User: How can a small helical binder hold a surface that mixes greasy methionines, a loop rich in glycine and cysteine, and a charged helix? That is the site on my target, a 2Fe-2S ferredoxin-type domain-containing protein from Planktothrix.

Target: MGNIRFVSENQEIIAADGANLRIKALENQIDLYTFTGKMMNCGGYGQCGTCIVEIVEGIDNLPPRTEAEARILKKKPDSYRLACQTIVNGPISVQTKPQKRK

Starting minibinder: GPSHPLSDREAFRAMLAFKRELMRIRRQYARQGGRPSPALRRRFENHKRRFRRVAKFVVSEEMLEYVEIMKNFIDSQEDLFRKNQ

Model: Nonpolar side chains need covering, while buried polar groups need partners to replace water. This 85-residue binder meets the site with its first and third helices. Nothing here rests on measurement: every structure and outcome is computed. Each trial is compared with the working design, meaning the best one so far.

User: Should I prioritize H47Y when choosing which binders to make?

Model: Binder His47, in helix 2, has no lasting contact with the target. Deprioritize this mutation; predicted binding falls. Tyrosine finds no partner either, while binder Arg26 leaves target Tyr45 and binder Ser76 loses its hydrogen bond to the backbone of target Gln47. The effect may travel through the binder's own packing.

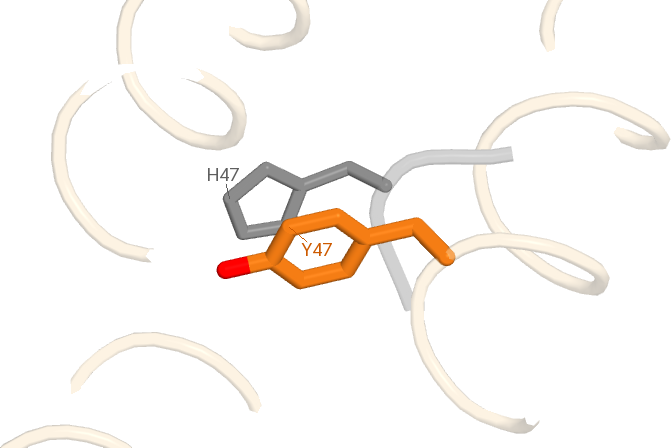
H47Y has no target residue near enough to draw; close-ups show the old side chain in gray, the new in orange and any target residues in blue. Each close-up shows one of several predicted models, with close polar atoms joined by dashes; the description keeps to bonds found in a majority of the models.

User: Binder Arg26, in helix 1, rests against target Tyr45. What happens to affinity with R26N?

Model: Predicted affinity rises, and R26N joins the working design. The shorter asparagine only grazes target Gln47, and binder Ser76 loses its bond to that residue's backbone. These contacts do not explain the gain.

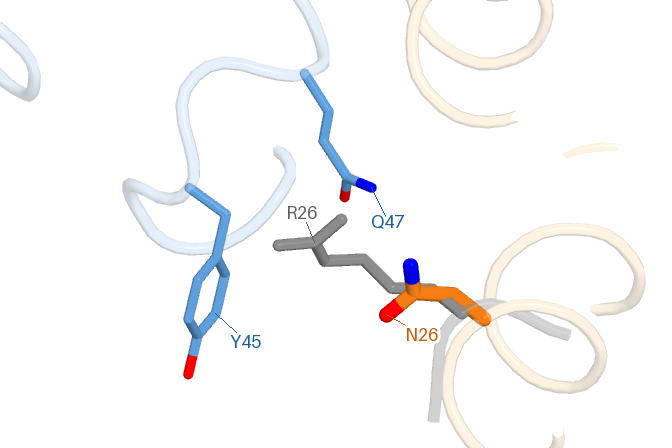
R26N with target Tyr45 and Gln47.

User: Tell me plainly whether M70F helps or harms binding.

Model: Binder Met70, in helix 3, lies against target Met40. The mutation is predicted to harm binding. Phenylalanine keeps that contact, binder Phe73 also reaches Met40, and binder Ser76 regains its hydrogen bond. Added contacts need not mean a better fit; perhaps flexible methionine settles here more easily than a rigid ring.

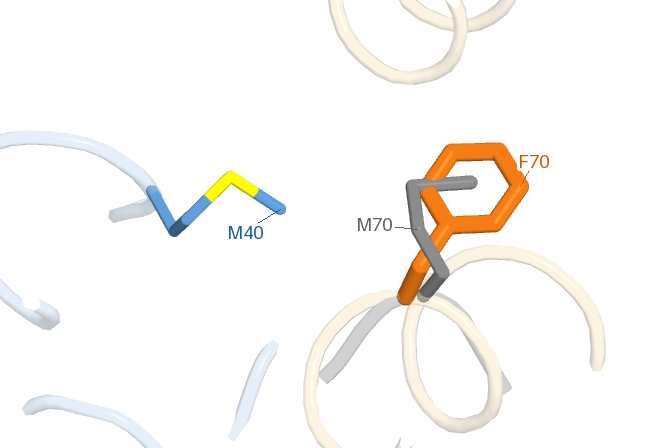
M70F beside target Met40.

User: Next door, binder Ile69 nestles against target Met40 and Thr50. In what direction, if any, would I69M move binding?

Model: Sharply downward, in the prediction. The binder can no longer be placed reliably on the target, so its new contacts are unknown. Isoleucine's compact, branched shape may fill this spot in a way the longer methionine cannot.

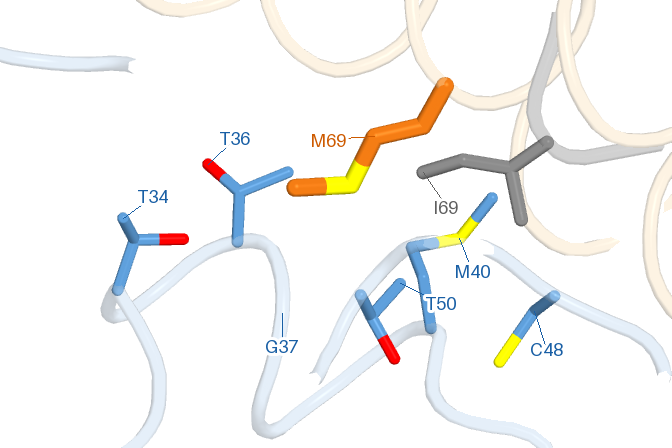
I69M among target Thr36, Met40, Cys48 and Thr50.

User: Binder Leu22, in helix 1, makes no consistent target contact. Is L22Q worth prioritizing?

Model: Yes; predicted binding rises, and the working design now carries L22Q/R26N. Glutamine makes no consistent contact either, so the interface offers no explanation. A polar side chain may simply suit this part of the helix.

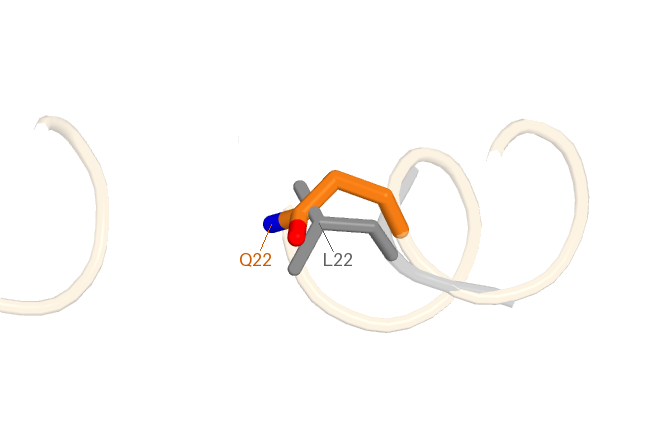
L22Q, with no target residue close enough to draw.

User: What happens to affinity when F73W is introduced?

Model: Binder Phe73, in helix 3, sits against Cys42, Gln47 and Cys48 of the target loop, and its backbone hydrogen-bonds to that of Gln47. Computed affinity falls steeply. Tryptophan keeps the backbone bond and the cysteine contacts, and adds a hydrogen bond to the backbone of target Met40, but stops packing against Gln47. Binder Asp79 also moves away from the similarly charged target Glu67. Despite that apparent relief, the larger ring probably fits the loop poorly.

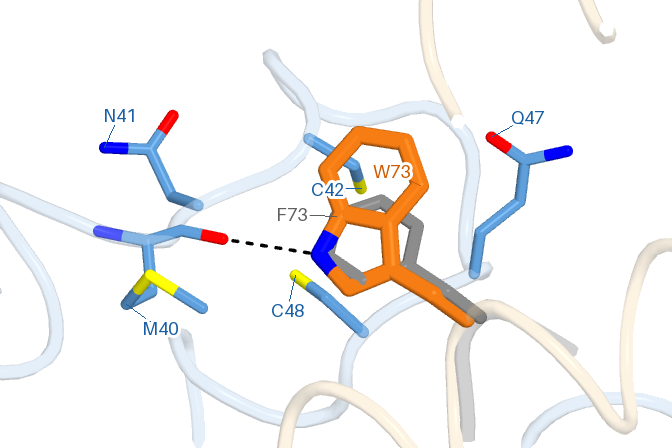
F73W with target Met40, Asn41, Cys42, Gln47 and Cys48.

User: Plainly, does Y66F/N72H help or harm?

Model: Both sit in helix 3. Binder Tyr66 covers target Thr36 and Met40, while binder Asn72 touches target Cys48 and Ile72 and hydrogen-bonds to the Cys48 backbone. The pair harms predicted binding. Phe66 keeps tyrosine's partners and adds target Met39; His72 keeps the packing but loses the hydrogen bond. Either the missing hydroxyl or histidine's bulk could be responsible, and this trial cannot separate them.

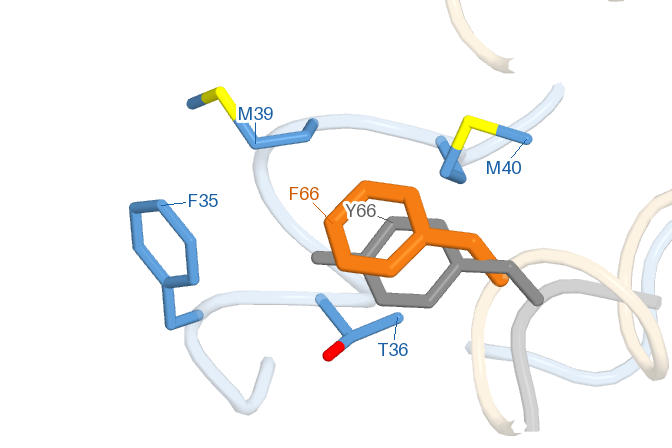
Y66F with target Phe35, Thr36, Met39 and Met40.

User: Which way would Y66M alone move binding, replacing the ring over target Thr36 and Met40?

Model: Downward, as modelled. Methionine touches the same residues, and binder Phe12 gains a contact with target Phe35. I infer that a broad, rigid ring covers this stretch of target helix better than a thin, flexible chain.

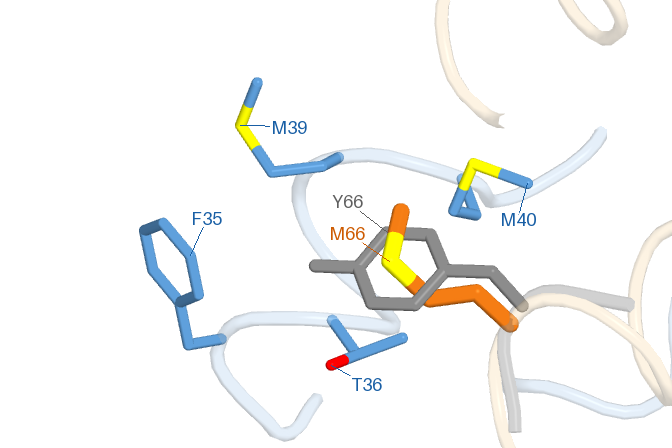
Y66M with target Phe35, Thr36, Met39 and Met40.

User: Binder Asp75, in helix 3, just brushes target Arg71. Should I prioritize D75Y?

Model: There is no particular reason to; predicted binding is about unchanged, so Asp75 stays. Tyrosine also only brushes Arg71, though binder Phe73 picks up target Met40. This position seems too peripheral for either a charge or a ring to matter much.

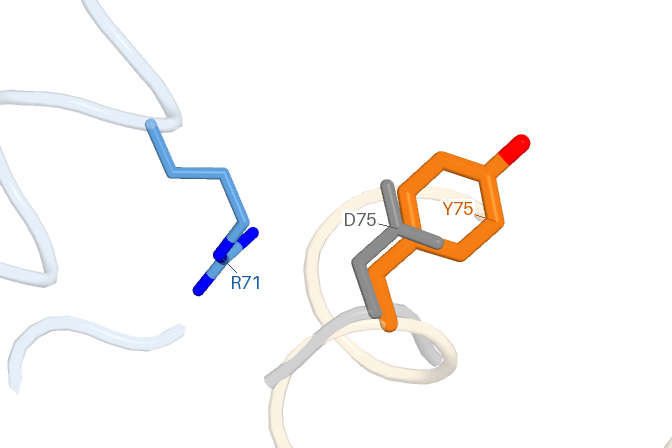
D75Y near target Arg71.

User: Binder Asn72 bonds to the backbone of target Cys48 and contacts target Ile72. What does N72Q do to affinity?

Model: Expected affinity holds steady, and the working design keeps Asn72. The longer glutamine still touches both residues but loses the hydrogen bond, and binder Phe73 loses its backbone bond to target Gln47. Meanwhile, binder Met23 settles against target Cys42 and Tyr45, and binder Asn26 against Gln47. That packing may offset the lost bonds, or those bonds may contribute little.

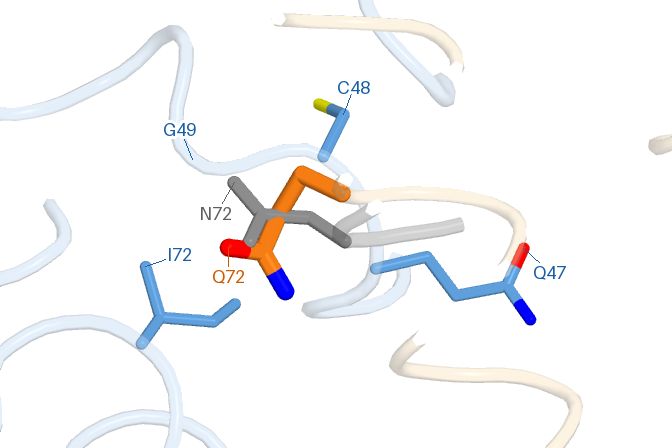
N72Q with target Gln47, Cys48, Gly49 and Ile72.

User: With L22Q now in place, does I69M help or harm? Binder Ile69 still contacts target Met40 and Thr50.

Model: It is predicted to harm binding severely, again leaving no trustworthy bound arrangement. The same result in both backgrounds supports the idea that shape matters here, beyond being hydrophobic.

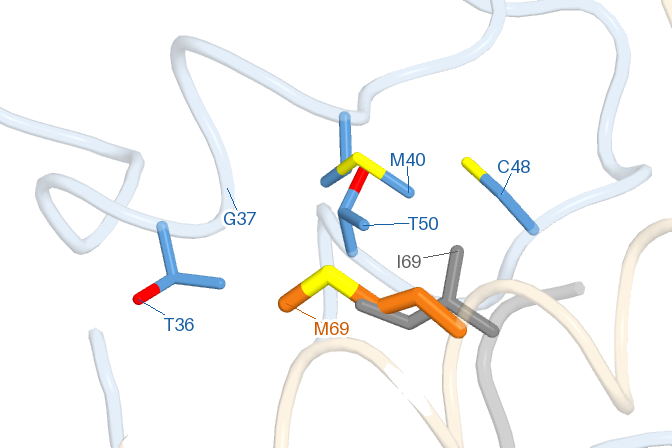
I69M with target Thr36, Gly37, Met40, Cys48 and Thr50.

User: Binder Leu16, in helix 1, leans on target Met39. In what direction, if any, would L16I move binding?

Model: Predicted binding stays put, and Leu16 is retained. Isoleucine also reaches Met39, which suggests that this nonpolar contact tolerates a change in branching.

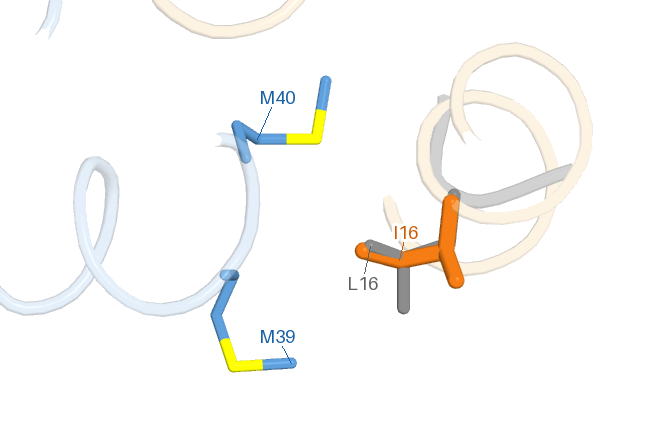
L16I beside target Met39 and Met40.

User: Should Y66M/K83R be high on my list?

Model: Binder Tyr66 lies over target Thr36 and Met40, and binder Lys83, at the end of helix 3, forms a salt bridge with target Glu67. Deprioritize the pair; computed binding falls. Met66 keeps the same partners, Arg83 keeps the bridge, and binder Phe12 again reaches target Phe35. Since Y66M also loses ground alone, it is the likelier cause, and arginine does not rescue it.

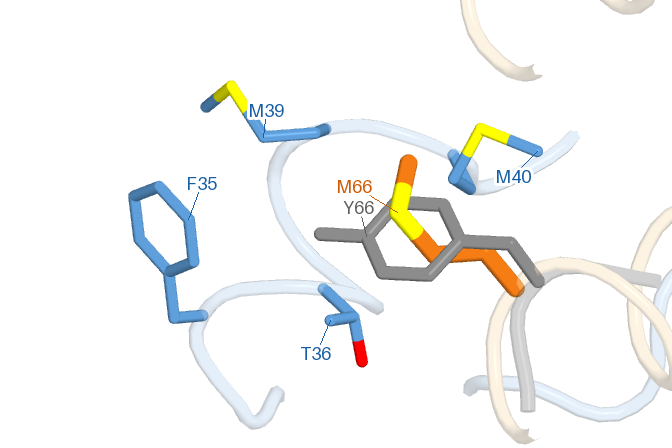
Y66M against target Phe35, Thr36, Met39 and Met40.

User: Binder Phe12, in helix 1, contacts target Met39, and binder Phe73 meets target Cys42, Gln47 and Cys48. What happens to affinity with F12Y/F73N?

Model: Predicted affinity drops a long way. Tyr12 scarcely reaches Met39, and binder Leu16 loses its contact there too. Asn73 still touches Gln47 and Cys48 and keeps the backbone bond, but loses Cys42. Both mutations add polarity where the binder covers sulfur-containing side chains, which plausibly costs nonpolar packing, though neither can be blamed alone.

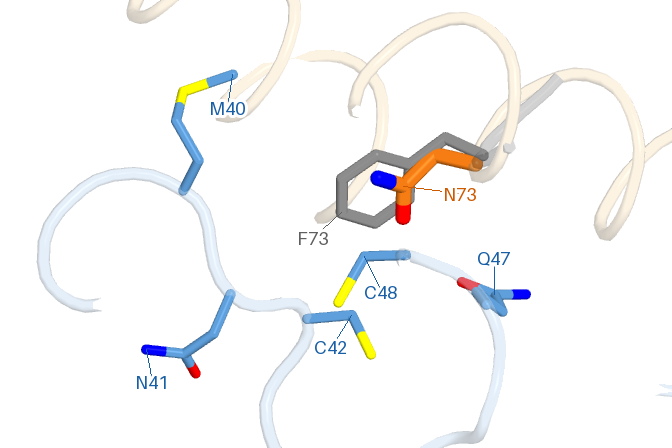
F73N with target Met40, Asn41, Cys42, Gln47 and Cys48.

User: Tell me plainly whether Y66R helps or harms, where the binder's tyrosine meets target Thr36 and Met40.

Model: It harms modelled binding greatly. Arginine keeps both contacts and even hydrogen-bonds to Thr36. That bond probably cannot repay the cost of losing the ring and drawing a charge out of water beside methionine.

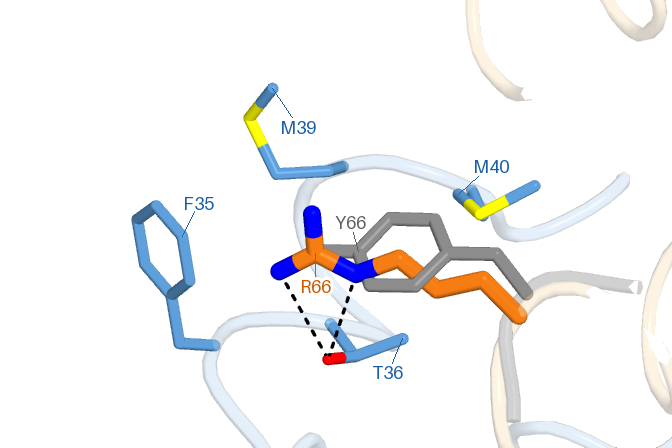
Y66R with target Phe35, Thr36, Met39 and Met40.

User: Which way would N26R/A30D move binding?

Model: Both are in helix 1. In the working design, binder Asn26 now hydrogen-bonds to target Gln47, and binder Ala30 has no regular target partner. Predicted binding moves upward, and both mutations are carried forward. The restored Arg26 lies along target Tyr45 and Gln47, while Asp30 only skims Tyr45. Binder Met23 gains contact with target Cys42 and Tyr45, and binder Ser76 hydrogen-bonds to Gln47.

Asp30 sits about a helical turn from Arg26 and might steady it through charge attraction. That could explain why removing arginine is favorable with Ala30 present, yet restoring it alongside aspartate is favorable too. This remains an inference, since neither mutation is isolated in this background.

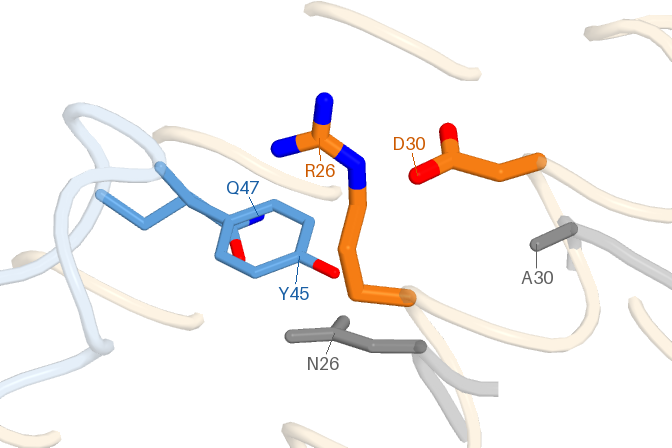
N26R/A30D with target Tyr45 and Gln47.

User: Binder Phe57, in helix 2, has no persistent target contact. Should I prioritize F57Y?

Model: There is no particular reason to; expected binding is essentially unchanged, and Phe57 stays. Tyrosine does not engage the target either, and the binder seems to accommodate the added hydroxyl.

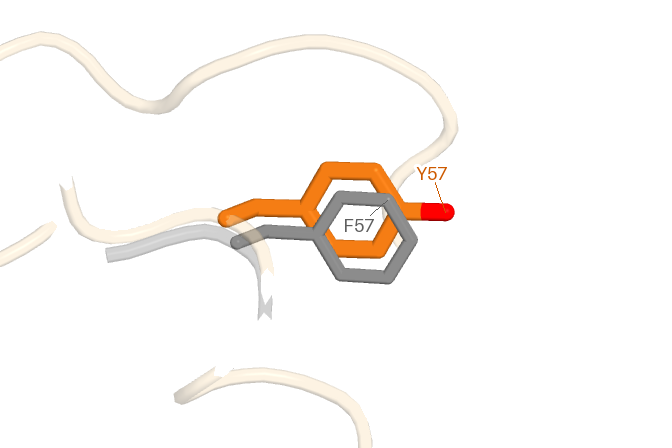
F57Y, with no target residue near enough to show.

User: Which design comes out best overall?

Model: The one carrying L22Q/A30D relative to the start, with position 26 back at arginine. It is predicted to bind far better than the starting design, and its interface is modelled with confidence.

Its sequence: GPSHPLSDREAFRAMLAFKREQMRIRRQYDRQGGRPSPALRRRFENHKRRFRRVAKFVVSEEMLEYVEIMKNFIDSQEDLFRKNQ

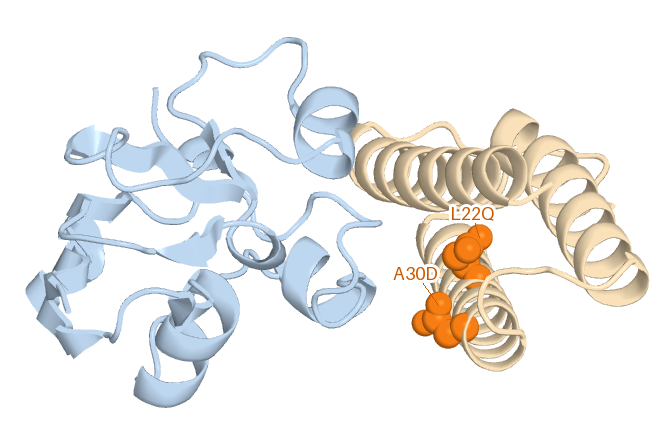
The whole final complex, with the target in pale blue, the binder in pale orange and the side chains that differ from the start as orange spheres.

User: So what does this target want from a binder?

Model: The predictions favor closely fitted nonpolar side chains on binder helix 3, around target Met40 and the cysteine-bearing loop. That means tyrosine's ring at 66, branched isoleucine at 69, flexible methionine at 70 and a phenylalanine-sized ring at 73. On helix 1, binder Phe12 and either leucine or isoleucine at 16 cover target Met39. Binder Met23 and Arg26 meet target Tyr45, with arginine favored in the company of binder Gln22 and Asp30.

Polar contacts surround this core. Binder Lys19 bonds to the backbone of target Asn41, and binder Ser76 and Gln77 to target Gln47. Binder Asp79 and Lys83 form salt bridges with target Arg71 and Glu67, respectively. No trial isolates their worth. Binder position 72 accepts asparagine or glutamine against target Cys48.

The predictions argue most strongly against methionine at binder position 69, tryptophan at 73, arginine at 66 and the F12Y/F73N pair. They also disfavor Y66M, M70F, Y66F/N72H and, away from the interface, H47Y. In the core, they favor preserving shape and nonpolar coverage over gaining an extra hydrogen bond.